Biochemist: One isoleucine of our target, a DUF2325 domain-containing protein, is touched by side chains from two different helices of a 91-residue minibinder.

The target sequence is: MDVIEELESKKRKGPTQEHFPLEGKCVLVVGDESHAAEYRTIVEAQGAEFDFLPGFKKDRSTASKLAAADGIVFITAYASHIKFHALKATEKCSVLVSQAGLGAFSKGIEELGRKFMQEETKMLMAK

The binder starts as: SEAHREEKVRLLLQVADLENEVYEFVEEMRRKRPELREAIERQERKLRSRDRDFLAYLEKQPPSKEHEAIREFRERMRVFVEETKRILLSA

A model of the two together, with the target as the first chain:
Amino acid sequence: MDVIEELESKKRKGPTQEHFPLEGKCVLVVGDESHAAEYRTIVEAQGAEFDFLPGFKKDRSTASKLAAADGIVFITAYASHIKFHALKATEKCSVLVSQAGLGAFSKGIEELGRKFMQEETKMLMAK
Amino acid sequence: SEAHREEKVRLLLQVADLENEVYEFVEEMRRKRPELREAIERQERKLRSRDRDFLAYLEKQPPSKEHEAIREFRERMRVFVEETKRILLSA
Repeated sequence: MDVIEELESKKRKGPTQEHFPLEGKCVLVVGDESHAAEYRTIVEAQGAEFDFLPGFKKDRSTASKLAAADGIVFITAYASHIKFHALKATEKCSVLVSQAGLGAFSKGIEELGRKFMQEETKMLMAK
Repeated sequence: SEAHREEKVRLLLQVADLENEVYEFVEEMRRKRPELREAIERQERKLRSRDRDFLAYLEKQPPSKEHEAIREFRERMRVFVEETKRILLSA
């Protein structure tokens, strides 16, 4: 609700913008072509670049899209199991979304952001 | 190793392309030959079963055997693509 979101916003003090951990990242969404515009809107609202792979069609750009992607959101209802395992094998930061719908997708995007923040923290601590 | 992983990804993507060739063909056949619905669904079930069995098999392979296992499945998928086309076009 708006009041709760406002209170949480007012409690934030640090300069780290965890609510925008995807800014400047390229997010590859694998899923349903009929929702690609909605996925794009959600991803771009986070300041990220959007890219898309259809889950059940050949795409000649798959290799280049994988090379460019910083993170992957994989919608399991709309892609072959082999394509999922290929993408998982890249070991890129990724999230599985098992439920249909844009609410579940939005939660997946939030999870991807958290994984990026965790990865950045890990890199800083490894020095 | 990173080279091992990159080759694994490349091989799995080749398999995925073959599977997507089946899905695209089946979708075309569903549109053009709706009377073949049952035969189409049978091929889709076979594809899913093959994927499940292969992925379970691959999971049990040591890294040194993974590339060979994927190449063998890729060749079985090439055969499946051609068999599916033959079955549905001759129906």

How do they fit together?

Structural biologist: That isoleucine is target I82. Binder helix 2 meets it, while helix 1 runs past it, stretching from target E91 to the target loop carrying F56, K57 and K58. Every structure and every verdict on binding here comes from computation, with no measurement behind it. Each candidate is compared with the baseline, the best design so far.

Biochemist: The first candidate makes V9I, E19Q and E21Q in helix 1. What happens?

Structural biologist: V9 rests against target A89 and T90, E19 hydrogen-bonds to target S80 and touches I82, and E21 grazes target K58. The modelled interface deteriorates sharply. No reliable placement of the binder emerges, so contacts cannot say which edit is responsible.

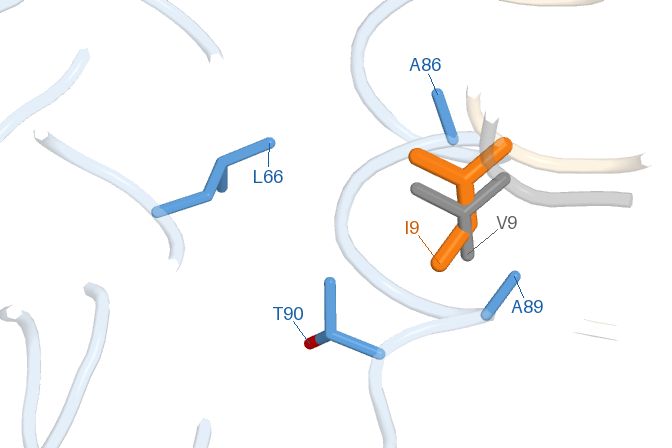
Close-up of V9I near target L66, A86, A89 and T90, with the old side chain gray, the new one orange and target residues blue. Only one of the repeated predictions is pictured each time, with dashes for its possible hydrogen bonds; some don't hold up in repeat predictions, and the text doesn't count them.

Biochemist: What about Y23E in helix 1 with L55M in helix 2?

Structural biologist: Y23 lies against target F56, and L55 against target I82 and H85. The modelled interface deteriorates greatly. Both replacements keep those partners, but other contacts shift, and E19 loses its bond to target S80. Glutamate may be a poor substitute for an aromatic ring beside F56, though neither edit is isolated.

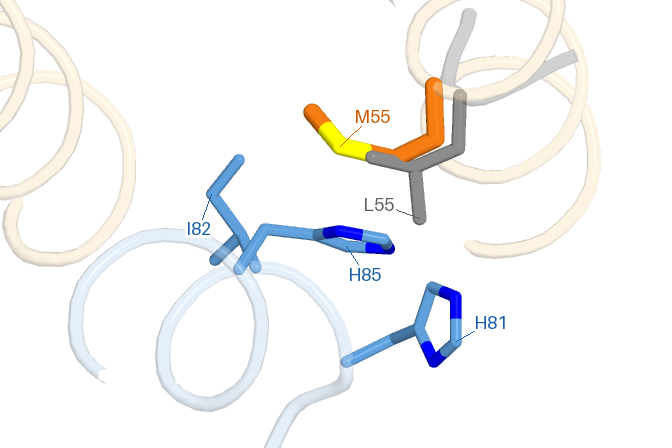
L55M beside target H81, I82 and H85.

Biochemist: And L12V with E24D, shortening two helix 1 side chains?

Structural biologist: L12 sits on target A86, while E24 touches target K57 and hydrogen-bonds to the K58 backbone. There is a large deterioration in the modelled interface, with no dependable bound arrangement. Either shorter residue might fail to reach its partner.

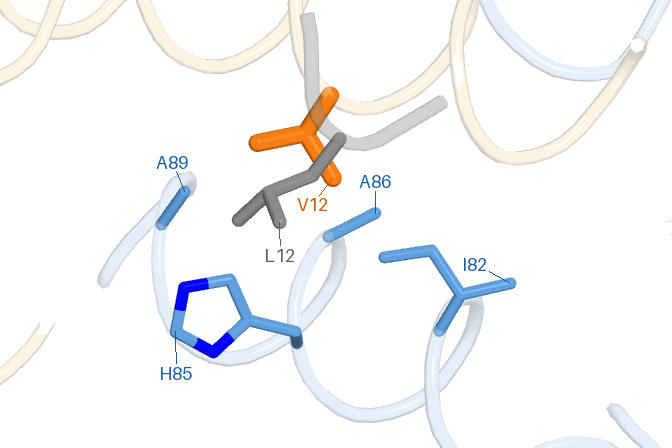
L12V with target I82, H85, A86 and A89.

Biochemist: How does E19I fare alone?

Structural biologist: E19 contacts target S80 and I82, and with isoleucine there the modelled interface deteriorates. The I82 contact survives, but a hydrocarbon side chain cannot hydrogen-bond to S80. That loss may be the cost in this setting, even though binder D51 gains bonds to the target backbone.

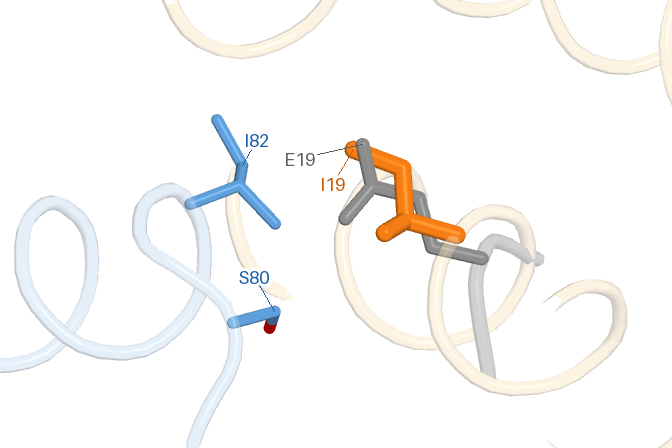
E19I next to target S80 and I82.

Biochemist: What does L12K do?

Structural biologist: It replaces the leucine on target A86. The modelled interface deteriorates severely, and the binder has no convincing position. Lysine probably puts a charge where the target helix offers a nonpolar surface.

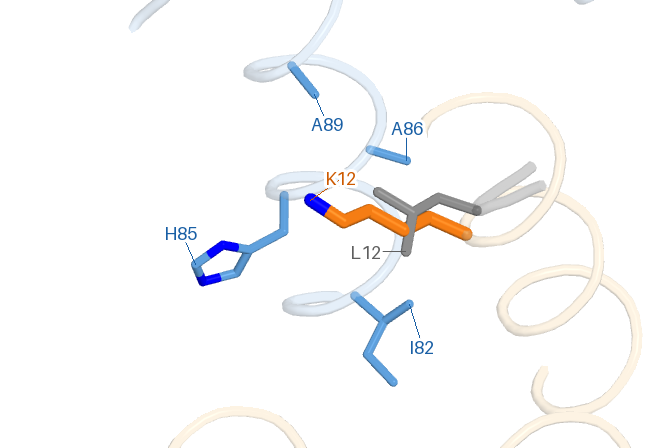
L12K among target I82, H85, A86 and A89.

Biochemist: Next come A16Y, Y23K and E24N, all in helix 1.

Structural biologist: A16 faces target K83, Y23 meets target F56, and E24 holds target K57 and K58. Together the edits make the modelled interface deteriorate steeply, leaving no trustworthy complex. Crowding at position 16 is plausible, but so is disruption along the target loop.

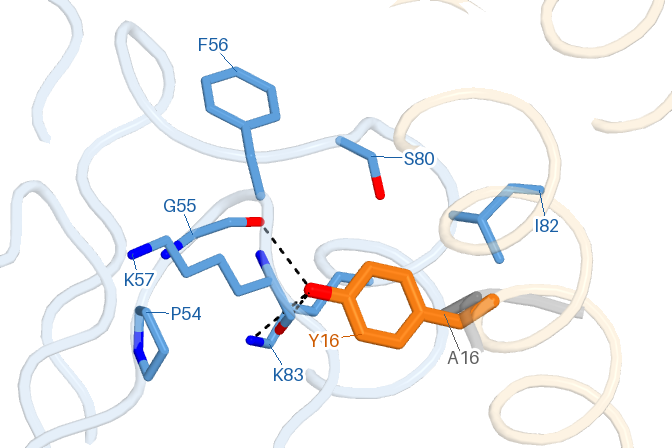
A16Y with target residues including F56, K57, S80, I82 and K83.

Biochemist: And A16M by itself?

Structural biologist: This changes only the alanine against target K83. The modelled interface deteriorates badly, again without a reliable placement. I infer that the helices approach too closely here for a side chain as large as methionine or tyrosine.

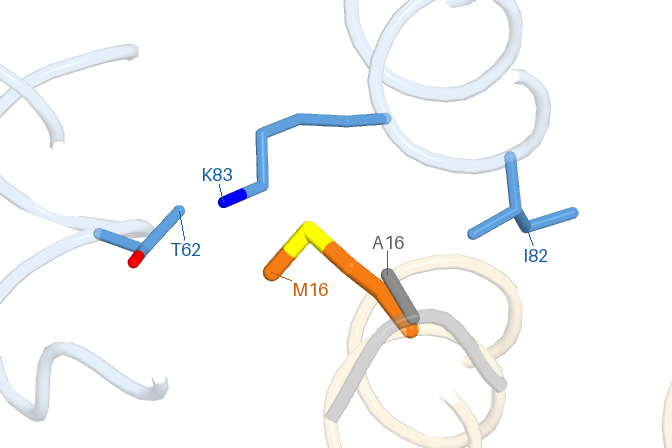
A16M near target T62, I82 and K83.

Biochemist: What comes of Y23I with E24W?

Structural biologist: Y23 covers target F56, and E24 touches target K57 and bonds to the K58 backbone. The modelled interface deteriorates. I23 still meets F56, and W24 keeps K57, but its hydrogen bond goes to the F56 backbone instead. Losing either the tyrosine ring or the original bond could matter. The starting design remains the baseline.

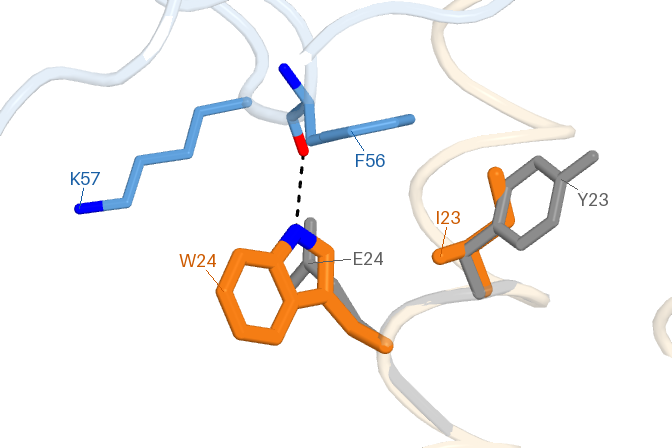
E24W and Y23I beside target F56 and K57, with the old binder laid onto the new pose.

Biochemist: How about Q14E in helix 1 and D51E in helix 2?

Structural biologist: Q14 has no lasting contact with the target, and D51 touches target I82. The modelled interface improves, so both edits enter the baseline. E51 keeps I82, reaches target H81 and hydrogen-bonds to its backbone, while E14 stays unengaged. Glutamate's extra reach is the likelier explanation, although the pair is not separated.

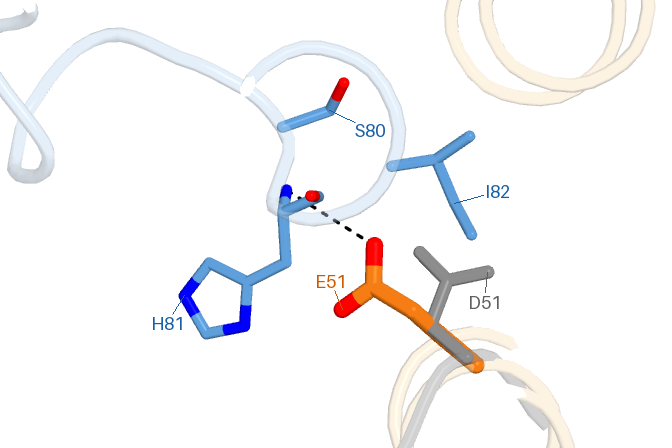
D51E alongside target S80, H81 and I82.

Biochemist: What about L89E, in binder helix 3?

Structural biologist: L89 makes no persistent target contact, and the modelled interface is essentially unchanged. The glutamate makes none either, which probably explains it. The edit is not kept.

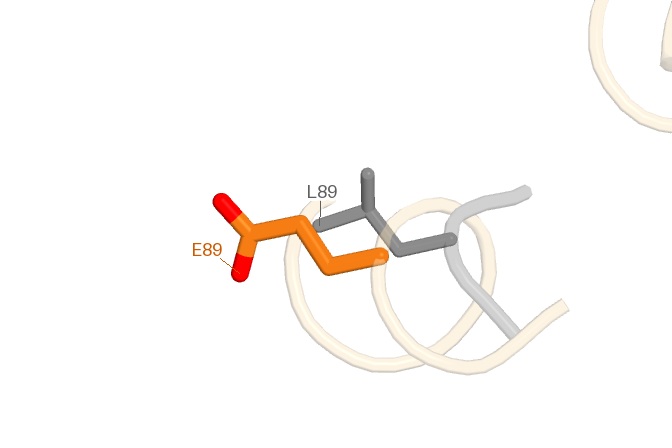
L89E, with no target residue near enough to be drawn.

Biochemist: Suppose N20L in helix 1 comes with the reversal E51D?

Structural biologist: N20 touches target F56 and K57 and bonds to the K57 backbone, while E51 engages target H81 and I82. Here the modelled interface deteriorates. L20 lies along target F56 to K58 without the hydrogen bond, and D51 retains only I82. Either lost backbone bond could contribute, as could contacts lost by binder E19 and E24.

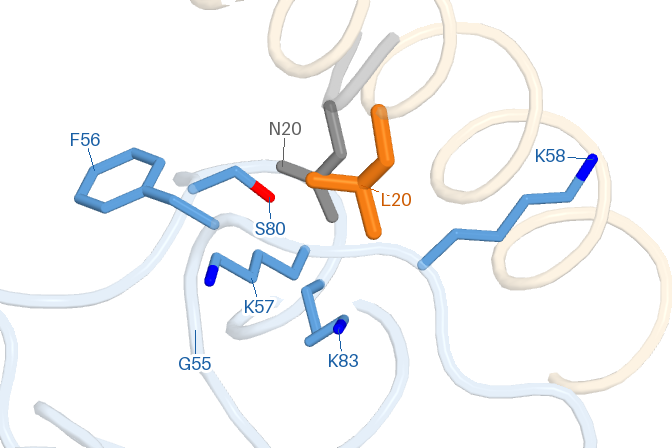
N20L with target G55, F56, K57, K58, S80 and K83.

Biochemist: And N20D alone?

Structural biologist: Starting from that same asparagine on target F56 and K57, the modelled interface improves. D20 touches target F56, K57 and K58 and forms a salt bridge with target K83. A negative charge among these lysines apparently outweighs losing both the K57 backbone bond and E19's bond to target S80. N20D joins the baseline.

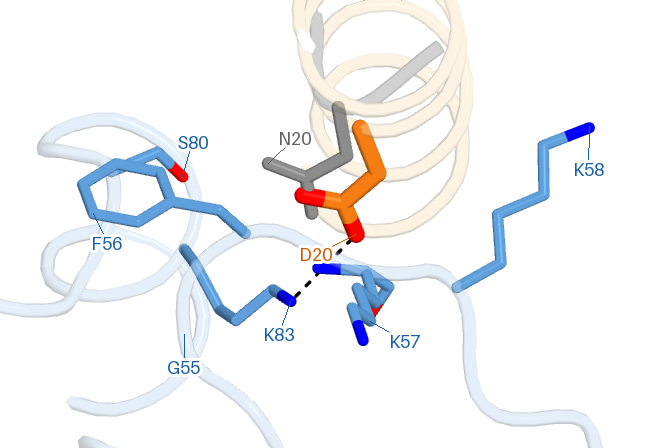
N20D amid target G55, F56, K57, K58, S80 and K83.

Biochemist: What follows from V15P, D17S and E24D in helix 1?

Structural biologist: V15 contacts target I82, D17 contacts target K58, and E24 holds target K57 and the K58 backbone. The modelled interface deteriorates heavily. All three replacements merely brush the target, and A16 loses target K83. Proline may distort the helix, and the shorter side chains may fall short of the loop, but their effects cannot be disentangled.

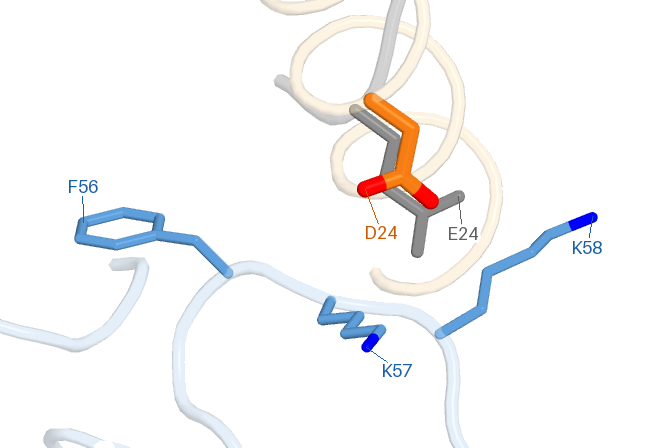
E24D near target F56, K57 and K58.

Biochemist: How do D17Q and E19L fare?

Structural biologist: D17 meets target K58, and E19 now touches only target I82. The modelled interface holds about level, so the baseline stays. Q17 skims K58 and L19 keeps I82. Unlike the earlier isoleucine, this leucine has no bond to target S80 to forfeit, which may explain the tolerance.

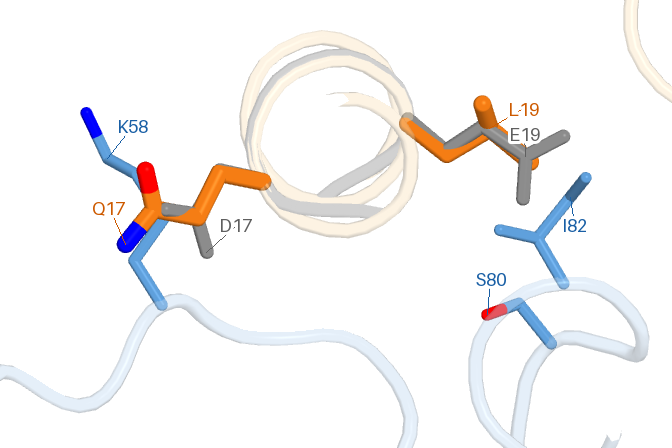
E19L and D17Q with target K58, S80 and I82.

Biochemist: Then V15A, F73Y in helix 3, and A91L at the binder's tail?

Structural biologist: V15 leans on target I82, F73 only just reaches it, and A91 has no stable target partner. The modelled interface improves, and all three edits carry forward. A15 largely withdraws from I82 as Y73 and L12 settle against it and binder F54 and L55 let go. L91 remains unengaged. Repacking around I82 seems the likely reason, but no single edit can take the credit.

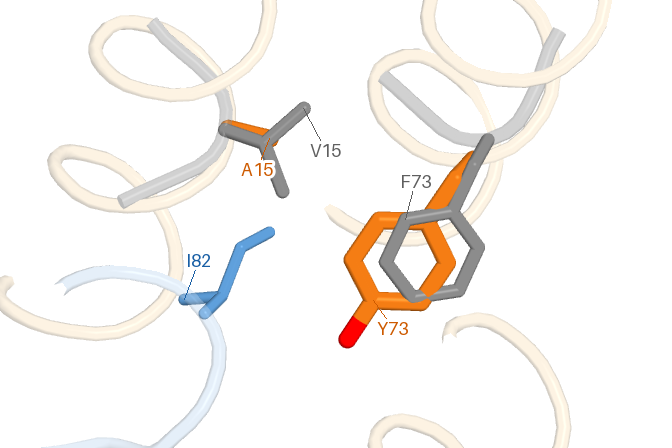
V15A and F73Y around target I82.

Biochemist: What happens with Y23W and E24R?

Structural biologist: Y23 is on target F56, with E24 on target K57 and the K58 backbone. A large deterioration of the modelled interface follows. W23 keeps F56, but R24 has no sustained contact, and D20 loses target K58. The loop's lysines may repel arginine, though tryptophan's bulk could contribute.

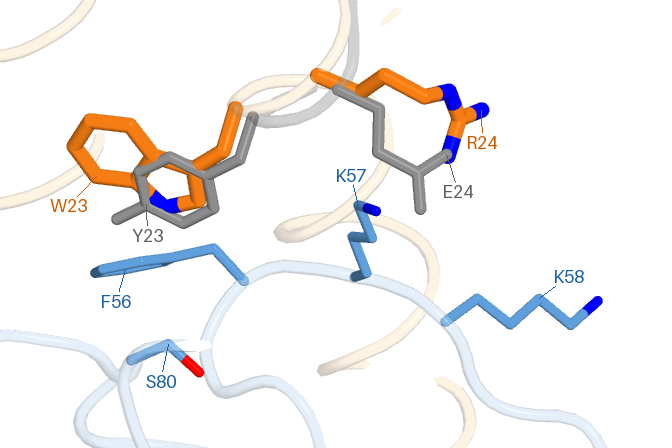
E24R and Y23W with target F56, K57, K58 and S80.

Biochemist: And E51R?

Structural biologist: In this baseline, E51 touches target H81 and I82 and hydrogen-bonds to both backbones. The modelled interface deteriorates sharply. R51 still touches both but bonds to neither. A carboxylate can accept hydrogen bonds from backbone NH groups, whereas arginine's side chain is a donor, which probably explains the loss.

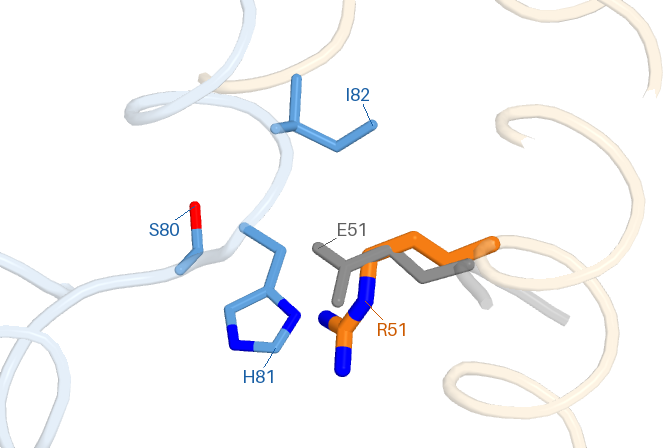
E51R beside target S80, H81 and I82.

Biochemist: Which design comes out best overall?

Structural biologist: The one carrying Q14E, V15A, N20D, D51E, F73Y and A91L. Its modelled interface improves greatly over the start and is predicted with confidence.

Its sequence is: SEAHREEKVRLLLEAADLEDEVYEFVEEMRRKRPELREAIERQERKLRSRERDFLAYLEKQPPSKEHEAIREYRERMRVFVEETKRILLSL

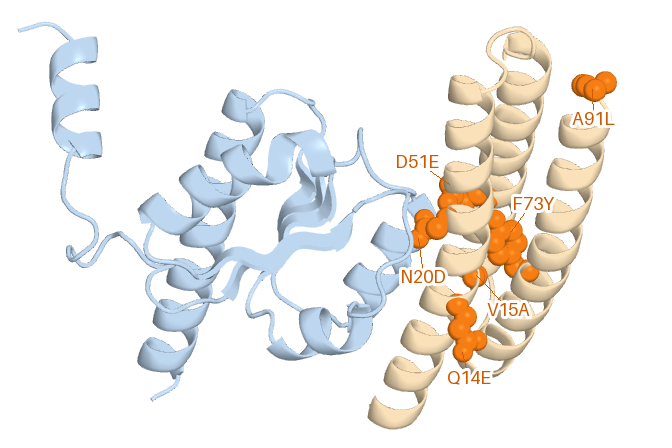
The whole final complex, with the target pale blue, the binder pale orange and side chains that differ from the start as orange spheres.

Biochemist: So what does this target want from a binder?

Structural biologist: The predictions favor a nonpolar helix face with well-placed acids beside it. Binder V9, L12 and L13 cover a target patch including L66, A86, A89 and T90, with binder R5 pairing with target E91 nearby. Position 16 appears to need a small residue against target K83.

Near the target's lysine-bearing loop, they favor aspartate at 20 for the K83 salt bridge, and apparently glutamate at 24 for the K58 backbone and tyrosine at 23 against F56, though those two are never edited alone. Binder E21 also pairs with target K58. Around target I82, the favored arrangement has binder L12 and Y73 against the side chain and E51 bonding to the H81 and I82 backbone.

The predictions argue most directly against lysine at 12, bulk at 16 and arginine at 51. Less directly, they discourage proline in helix 1 and shortening or reversing the acid at 24.